# Mutating an antibody Fv against a LysR family regulator

The target is a LysR family transcriptional regulator from Hyphomicrobiales, possibly just one domain of it.

Target sequence: MDAEALNTFLTVYRQRGFSNAARVLNRTQPAISHRISLLEQELGIPLFERMSTGIALSQAGRVLLPYP

Starting Fv, with each chain numbered sequentially: VH: QVQLVQSGGGLVKPGGSLRLSCAASGFTLSDYYMSWIRQAPGKGLEWVSDIKANSDYAEYADFVKGRLTISRDNVKNSMYLHMNSLRVEDTAVYYCARRFLGYNVWGQGTLVTVSA VL: EIVMTQSPGTLSLSPGETATLSCRASQMVLIILLAWYQQRRGQAPRLLIYGASRRHTDTPDRFRGSGSGTDFILTISRLEPEDFAVYYCQYARAGNSTFGQGTKLEIK

Computed backbone of the complex, before any changes:
């Protein structure tokens, strides 16, 4: 996992959505979604959960967040 | 209580077939990536296959491609390893395991013996 | 292909001592996918450490993981009789997980 993949993950989390992250990163939404999907494939876990109110981190997604 | 209970092993001749079963309780199996891992007698652990959460997408180690198939039955909350064209070198204890950032739940293991 | 090499192969110690187990990857790996397992005789493996240093539920505080890049360490302080078992490290990526060959921790 490279720094760009981690940054994409963090941006989707911070912006609360794939479309918002795409805009901030100057990428298409499908490109952001694909990069997250590749990261999930490498890790073997889902990083986000879809909810009626938007997306949230999965339990594994919370572990990926940086800590001191 | 979160648990994986295995069944279906045994003795078969080379070229034979078996189906290993792995039943989950305390969690919904399809919400997780699930794996099969094997351990030959006196040897270490070896990854065999994965099935993706909420999908039929599966991956296999090169040494088992074309002979083994992983599947999941969501109604029974179970997964299976369908083993065909078995060889003597497939003799091992086979474990099912639930993926997190490692394997955080393991079945008890099922012995498969392939012998003439 | 990533190869995980554990050392020593066998470590003989007494209860109360501290064990240091090494795991080396053949190339840099993602730390979040570095896991350690304990396997007692006749039992399935159990997860001790994930993310190189994070203890799994019910892993006693005396188990500590560390390391980065290619070099990883499991330290077991104040060894208890139940700690004498085989330990595996693993690079736990999906689709091609790789285990080390194991370190046997045996009572002196």
């Amino acid at each position: 996992m490279d720094a760009e993949a981690l940054n994409t993950f963090l941006t989707v989390y911070r912006q609360r959505g794939f479309s918002n992250a795409a805009r901030v990163l100057n990428r298409t939404q499908p490109a952001i979604s694909h990069r997250i999907s590749l990261l999930e494939q490498e890790l073997g876990i889902p990083l986000f959960e879809r909810m009626s109110t938007g997306i949230a981190l999965s339990q594994a997604g919370r572990v990926l967040l940086p800590y001191p | 209580q979160v648990q994986l209970v295995q069944s279906g092993g045994g003795l078969v001749k080379p070229g034979g077939s078996l189906r290993l079963s792995c039943a989950a309780s305390g969690f919904t199996l399809s919400d997780y990536y699930m794996s099969w891992i094997r351990q030959a007698p006196g040897k270490g652990l070896e990854w065999v296959s994965d099935i993706k959460a909420n999908s039929d997408y599966a991956e296999y180690a090169d040494f088992v491609k074309g002979r083994l198939t992983i599947s999941r039955d969501n109604v029974k909350n179970s997964m299976y390893l369908h083993m065909n064209s078995l060889r003597v070198e497939d003799t091992a204890v086979y474990y099912c395991a639930r993926r997190f950032l490692g394997y955080n739940v393991w079945g008890q293991g099922t012995l498969v013996t392939v012998s003439a | 292909e990533i190869v995980m090499t554990q050392s020593p192969g066998t470590l003989s110690l007494s209860p109360g001592e501290t064990a240091t187990l090494s795991c080396r990857a053949s190339q840099m790996v993602l730390i979040i996918l570095l896991a350690w397992y304990q396997q007692r005789r006749g039992q399935a493996p159990r997860l001790l450490i994930y993310g190189a240093s994070r203890r799994h539920t019910d892993t006693p505080d005396r188990f500590r993981g560390s390391g980065s890049g290619t070099d990883f360490i499991l330290t077991i302080s104040r060894l208890e009789p139940e700690d004498f078992a085989v330990y595996y490290c693993q690079y736990a990526r999906a689709g091609n997980s790789t285990f080390g060959q194991g370190t046997k921790l045996e009572i002196k």

All structures and binding effects here come from computation, and none has been measured.

## Light R54->N/R93->K/A94->S

Light R54 rests against target V63 and hydrogen-bonds to its backbone. Light R93 grazes target E42, while light A94 makes a backbone-to-backbone hydrogen bond with it.

In the prediction, this mutant neither helps nor hurts binding appreciably, so the starting design remains the current lead. Light N54 has no stable contact, and light K93 and S94 only brush the target. The lost hydrogen bonds may be worth little, or something less visible may offset them.

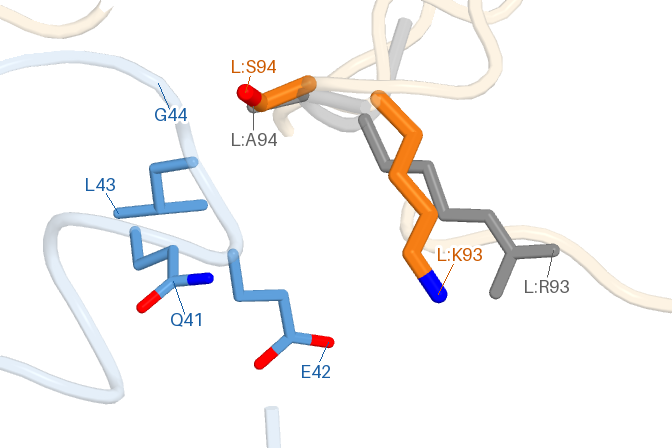
Light A94->S/R93->K near target Q41, E42, L43 and G44, with old side chains in gray, new ones in orange and target residues in blue. These views use one predicted model apiece and draw its polar contacts as dashes; the description keeps to bonds found in a majority of the models.

## Heavy L101->F and light L30->R/R54->L

Heavy L101 sits against target I45 and V63, and light L30 against target M1 and E42. Light R54 has its hold on target V63.

These mutations appear to improve predicted binding, and all three enter the current lead. Heavy F101 additionally reaches target A60. Light R30 forms a salt bridge with target E42 and a hydrogen bond to the M1 backbone, while light L54 shifts to target Y67. Fuller hydrophobic coverage and charge pairing could both contribute.

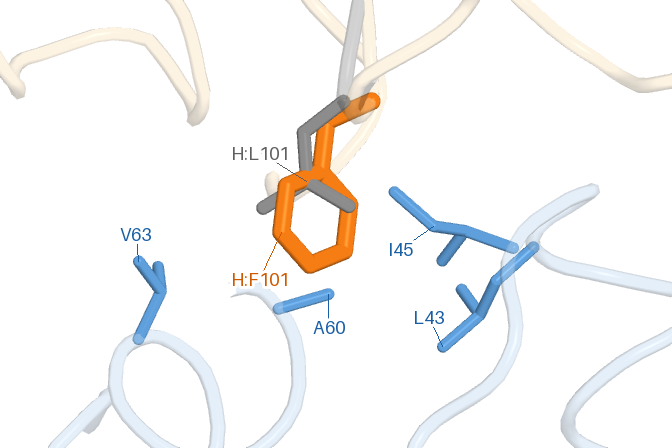
Heavy L101->F beside target L43, I45, A60 and V63.

## Heavy Y33->N/F101->M and light I31->V/L54->I

Heavy Y33 covers target G44, and heavy F101 lies across target I45, A60 and V63. Light I31 and L54 both touch target Y67.

Put simply, this mutant is predicted to stick far less tightly, and it is dropped. It cannot be placed reliably on the target, leaving no new contacts to read. Removing two aromatic rings from the interface is a plausible cause.

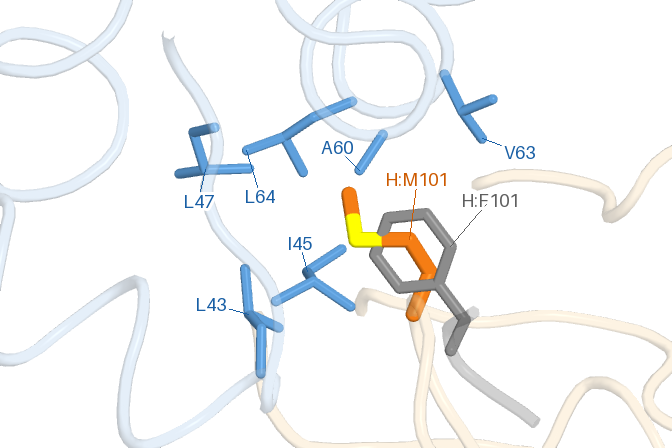
Heavy F101->M among target L43, I45, L47, A60, V63 and L64.

## Heavy Y57->R/F100->W and light I31->G

Heavy Y57 has no lasting contact. Heavy F100 spans target I45, Q59, A60 and V63, and light I31 leans on target Y67.

Modelling finds that the combination helps binding, and it becomes the current lead. Heavy W100 covers the same patch with a larger ring, while heavy R57 stays clear of the target. Light G31 makes a backbone hydrogen bond to target Y67, perhaps because glycine lets the loop bend more freely. Their separate contributions are unknown.

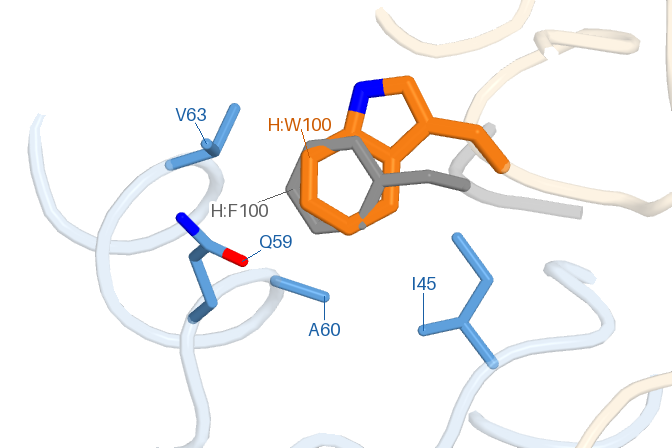
Heavy F100->W beside target I45, Q59, A60 and V63.

## Heavy S55->G and light V29->I

Neither heavy S55 nor light V29 touches the target consistently.

The pair appears to improve computed binding and joins the current lead. The new residues also stay off the target, but light R93 gains a salt bridge to target E42, while light R30 loses its hydrogen bond to target M1. Any benefit is probably indirect, perhaps through loop shape.

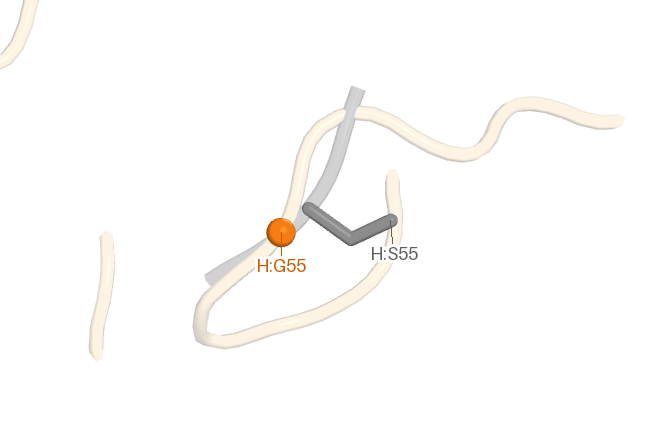
Heavy S55->G, with no target residue close enough to draw.

## Heavy Y33->F/W100->Y/F101->G and light R30->T

Heavy Y33 meets target G44, and light R30 meets target M1. Heavy W100 and F101 together cover target L43, I45, Q59, A60 and V63.

The model has this mutant sticking much less tightly, with no dependable bound arrangement, so the current lead stands. Glycine at heavy 101 removes a whole ring from a hydrophobic patch, making it the likeliest culprit of the four.

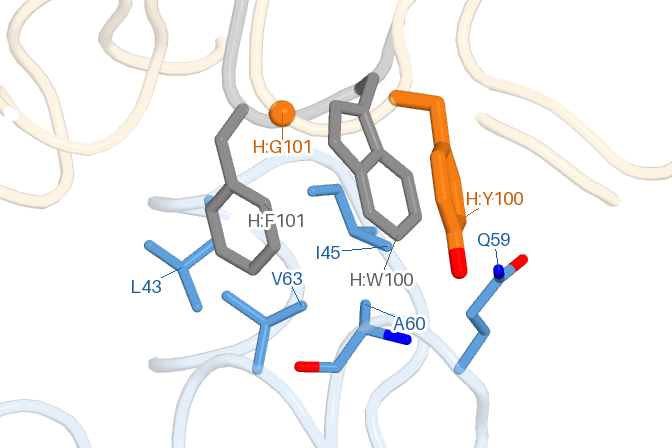
Heavy W100->Y/F101->G, overlaid on the current lead's pose, near target L43, I45, Q59, A60 and V63.

## Light R30->F/G31->S/G51->V

Light R30 touches target M1. Light G31 and G51 each hydrogen-bond to target Y67 through their backbones.

When evaluated, these mutations hurt predicted binding and are discarded. Light F30 spreads across target M1, D2 and L6, but both former glycines lose their bonds to target Y67, as does light I32. Adding side chains may disturb the close backbone approach around that tyrosine.

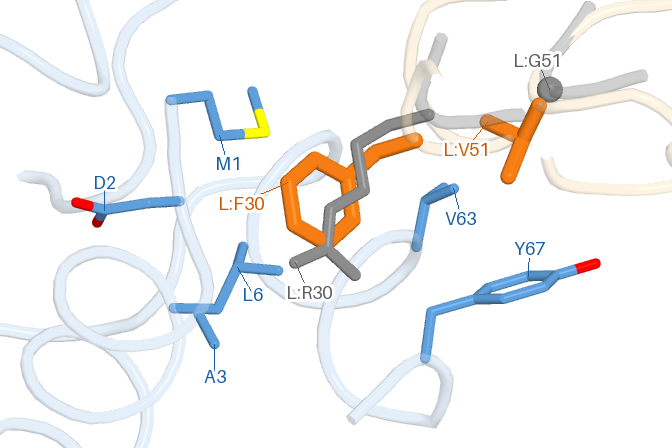
Light R30->F/G51->V near target M1, D2, L6, V63 and Y67.

## Heavy R99->D and light R30->N/G31->R/L33->I

Heavy R99 hydrogen-bonds to the backbone of target L43, and light G31 bonds to target Y67. Light R30 and L33 touch target M1, with light L33 also reaching target L43.

This set appears to impair predicted binding severely and is not kept. No trustworthy complex emerges. Aspartate cannot donate a side-chain hydrogen bond as arginine does, and it brings negative charge toward an acidic stretch of the target, though the other mutations may matter too.

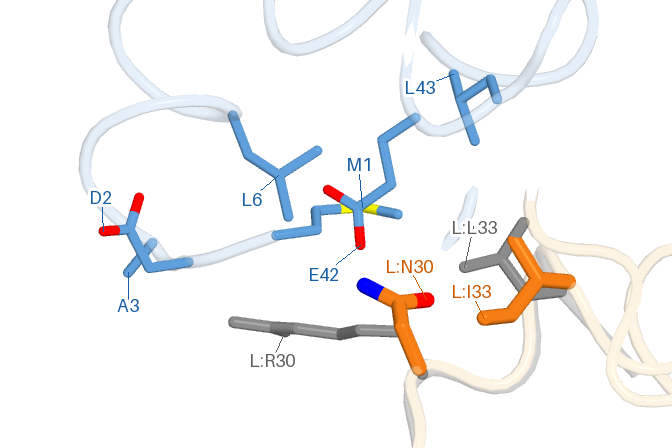
Light R30->N/L33->I, overlaid on the current lead's pose, near target M1, D2, E42 and L43.

## Heavy Y33->W and light G31->R/Y50->F

Heavy Y33 lies over target G44, light G31 bonds to target Y67, and light Y50 skims target V63.

In short, the mutant is expected to stick less tightly, and the current lead stays. Heavy W33 adds target Q41, light F50 settles against target V63, and light R30 pairs with target D2. However, light R31 loses the bond to target Y67, and light R93 loses its salt bridge to target E42. Those losses may outweigh the gains.

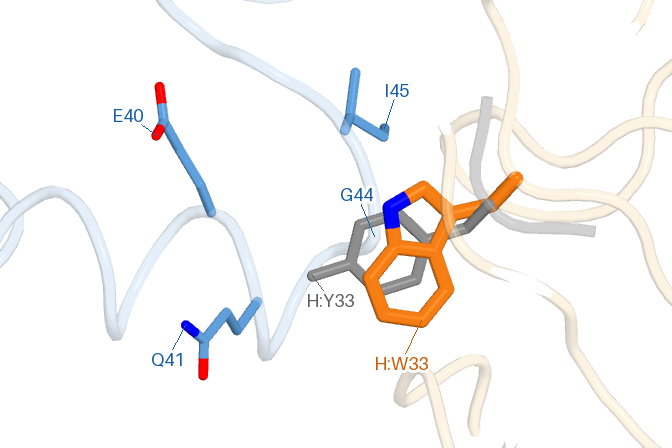
Heavy Y33->W beside target E40, Q41, G44 and I45.

## Light L33->F

Light L33 sits against target M1 and L43.

Tested alone, this mutation helps predicted binding and enters the current lead. Light F33 keeps both partners and adds target E42. Nearby, light I32 now reaches target L43, and light R30 recovers its hydrogen bond to target M1. The credit belongs to phenylalanine, which probably fills this hydrophobic spot better and steadies its neighbors.

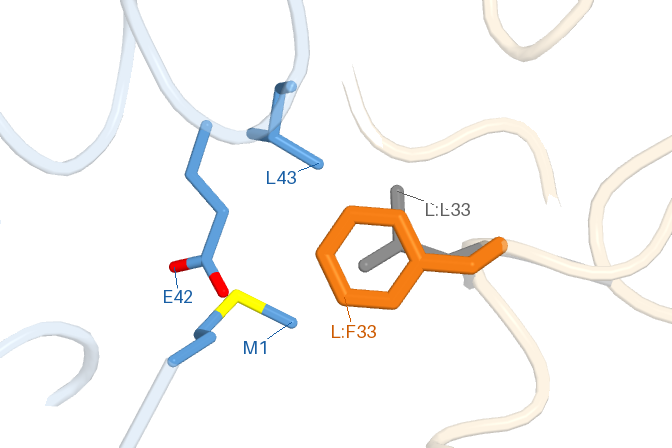
Light L33->F beside target M1, E42 and L43.

## Heavy D31->F/F101->N and light L54->M

Heavy D31 grazes target P46, and light L54 touches target Y67. Heavy F101 nestles among target L43, I45, A60 and V63.

The trio appears to weaken modelled binding sharply, so it is set aside. Its position on the target is too uncertain to interpret. A small, polar asparagine seems a poor match for the greasy surroundings of heavy 101.

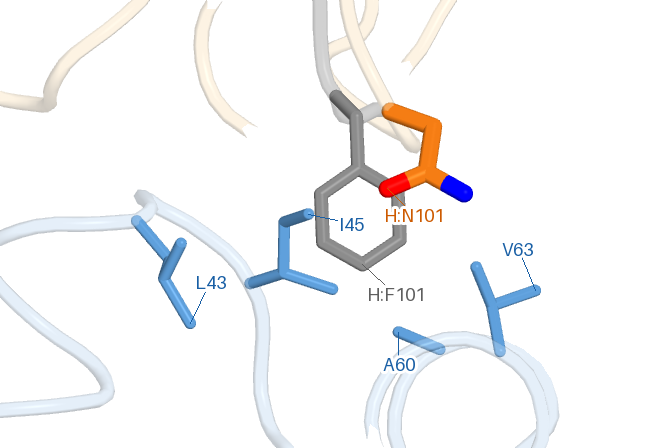
Heavy F101->N, overlaid on the current lead's pose, near target L43, I45, A60 and V63.

## Heavy Y33->R/R99->E and light I32->Y

Heavy Y33 contacts target Q41, G44 and P46, and heavy R99 bonds to the backbone of target L43. Light I32 fits among target M1, L43, L64 and Y67, with a backbone hydrogen bond to the last.

This mutant is predicted to cling far less tightly and is dropped, again without a credible complex. Glutamate removes the donor at heavy 99, arginine replaces a flat ring, and tyrosine may crowd the space around light 32. Any of these could be responsible.

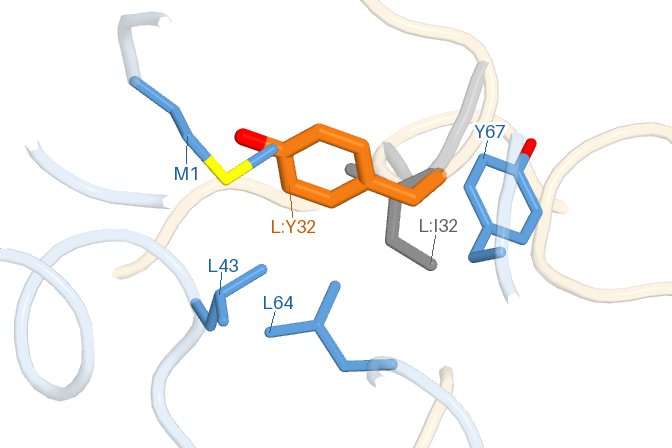
Light I32->Y, overlaid on the current lead's pose, near target M1, L43, L64 and Y67.

## Heavy Y33->H/F101->Y

Heavy Y33 covers target Q41, G44 and P46, while heavy F101 occupies the hydrophobic patch around target I45.

The calculation shows a large loss of binding, and neither mutation is kept. Heavy H33 retains only target G44. Heavy Y101 keeps its contacts and adds a hydrogen bond to the backbone of target A60. Burying that hydroxyl may cost more than the bond repays, or the smaller ring at heavy 33 may be the problem.

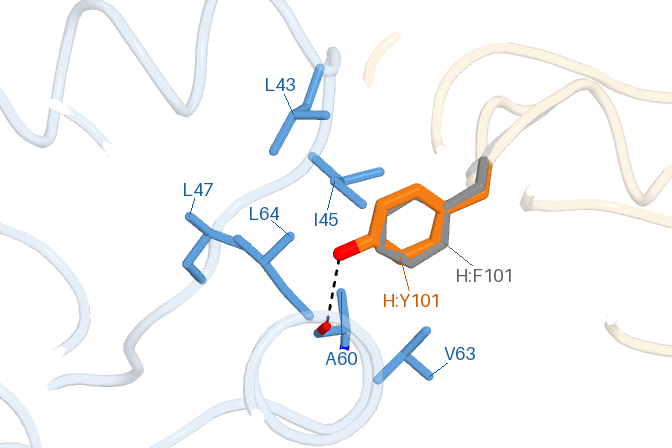
Heavy F101->Y among target L43, I45, L47, A60, V63 and L64.

## Heavy K52->D/A53->L/R99->H and light L34->V

Heavy K52 touches target Q41, heavy A53 brushes target P46, and heavy R99 bonds to the backbone of target L43. Light L34 has no regular partner on the target.

Together these appear to improve predicted binding, giving a new current lead. Heavy L53 makes firmer contact with target P46, and heavy H99 hydrogen-bonds to the backbone of target G44. Heavy D52 and light V34 make no stable contact. Leucine's reach and histidine's ability to donate a hydrogen bond may explain the gain.

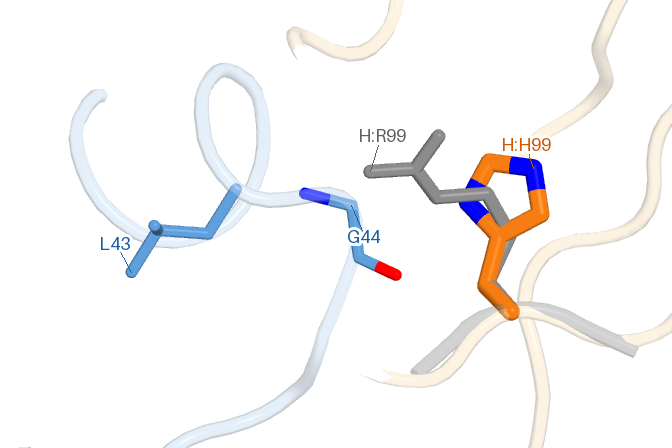
Heavy R99->H beside target L43 and G44.

## Heavy Y33->Q and light L54->V

Heavy Y33 rests on target Q41 and G44, and light L54 on target Y67.

Put plainly, the pair makes the modelled binder stick much less tightly, and the current lead holds. Heavy Q33 only skims target G44, and light V54 only skims target Y67. Light G31 and I32 also lose their bonds to that tyrosine. Both replacements probably offer too little surface.

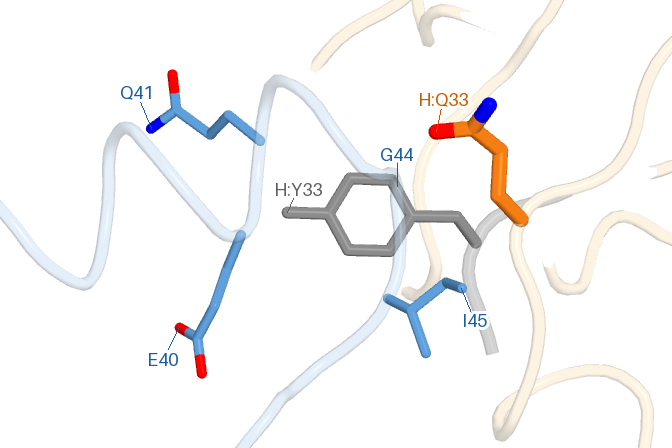
Heavy Y33->Q beside target E40, Q41, G44 and I45.

## Light R30->F/F33->Y/R93->S

Light R30 touches and hydrogen-bonds to target M1. Light F33 contacts target M1, E42 and L43, and light R93 forms a salt bridge with target E42.

On evaluation, this mutant hurts computed binding and is left behind. Light Y33 and S93 both hydrogen-bond to target E42, but the salt bridge is gone, and light F30 touches target M1 without bonding to it. Neutral hydrogen bonds may not compensate for two arginines near an acidic surface.

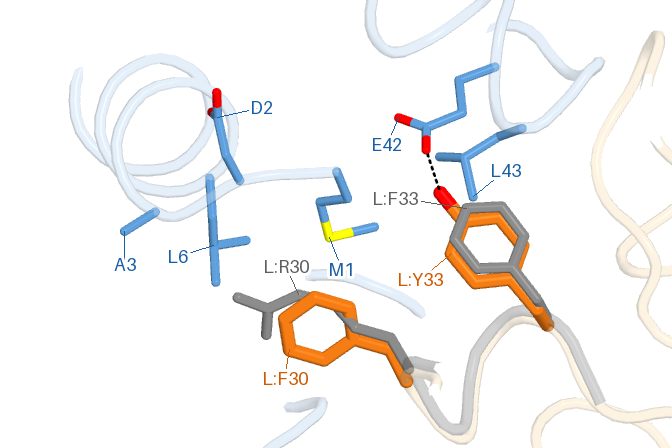
Light F33->Y/R30->F near target M1, D2, E42 and L43.

## Heavy D56->N/R57->Y and light R30->V/F33->L

Heavy D56 stays off the target, and heavy R57 grazes target Q41. Light R30 and F33 share target M1, with light F33 also covering target E42 and L43.

These mutations appear to impair predicted binding greatly and are not carried forward. The heavy-chain contacts hardly change, but light V30 moves to target Y67 and light L33 keeps only target L43. Losing both contacts with target M1 is a likely contributor.

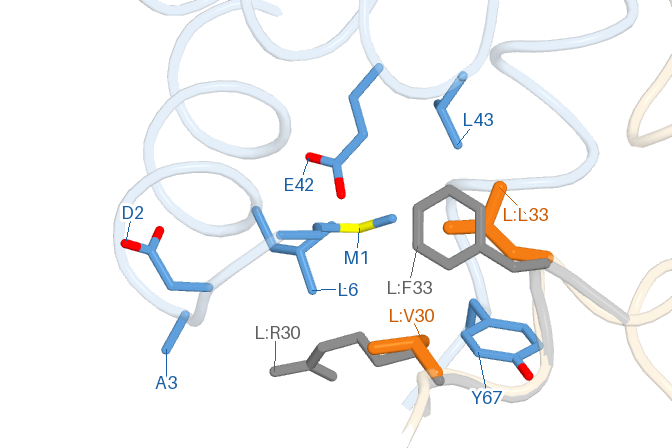
Light F33->L/R30->V near target M1, E42, L43 and Y67.

## Light F33->L/A92->F

Light F33 spans target M1, E42 and L43, while light A92 lightly touches target L43.

This binder is expected to stick far less tightly, so the current lead is unchanged. Light L33 keeps only target M1, light I32 loses target L43, and light F92 gains nothing there. The result fits the earlier preference for phenylalanine at light 33, though added bulk at light 92 may also hurt.

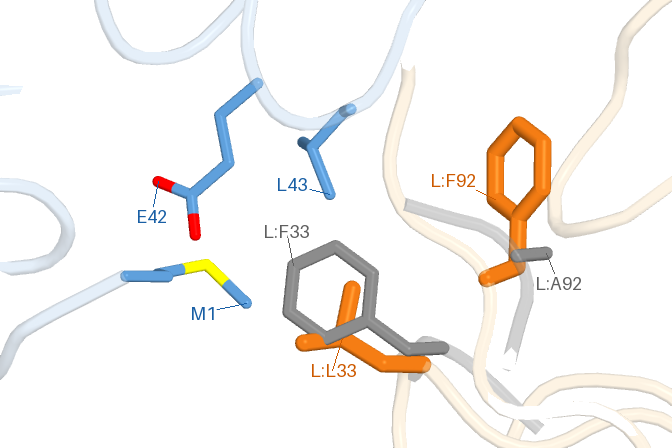
Light F33->L/A92->F near target M1, E42 and L43.

## What this target wants

The best design is the lead produced by heavy K52->D/A53->L/R99->H and light L34->V. It also carries heavy S55->G/Y57->R/F100->W/L101->F and light V29->I/L30->R/I31->G/L33->F/R54->L. Its interface is modelled with confidence, and its predicted binding is far better than the starting design's.

Final sequence: VH: QVQLVQSGGGLVKPGGSLRLSCAASGFTLSDYYMSWIRQAPGKGLEWVSDIDLNGDRAEYADFVKGRLTISRDNVKNSMYLHMNSLRVEDTAVYYCARHWFGYNVWGQGTLVTVSA VL: EIVMTQSPGTLSLSPGETATLSCRASQMIRGIFVAWYQQRRGQAPRLLIYGASLRHTDTPDRFRGSGSGTDFILTISRLEPEDFAVYYCQYARAGNSTFGQGTKLEIK

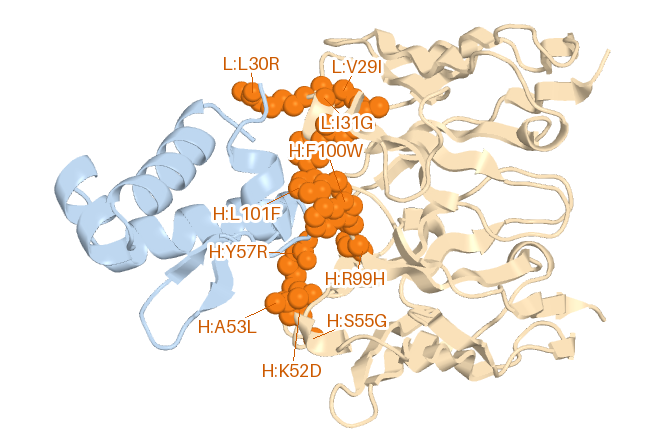
The whole final complex, with the target in pale blue, the binder in pale orange and side chains that differ from the start as orange spheres.

The predictions favor large hydrophobic side chains at the core: heavy W100 and F101 over target I45, A60 and V63, and light I32 and F33 against target M1 and L43. Only light F33 was tested alone, so the other preferences are inferred from combinations.

Around that core, they favor heavy Y33 over target G44, heavy L53 against target P46, and a hydrogen-bond donor such as histidine at heavy 99. Target Y67 seems best served by light L54 and by glycines at light 31 and 51, whose backbones can approach closely. Arginines at light 30 and 93 suit the target's M1 backbone and acidic E42, although a mutant with lysine at light 93 was tolerated early on.

The predictions argue against acids at heavy 99, small or polar residues at heavy 101, and side chains that displace those glycines. Every mutant that replaced heavy Y33 also fared worse, always alongside other changes. An added contact or hydrogen bond is no guarantee of better predicted binding, especially when it comes at the expense of existing ones.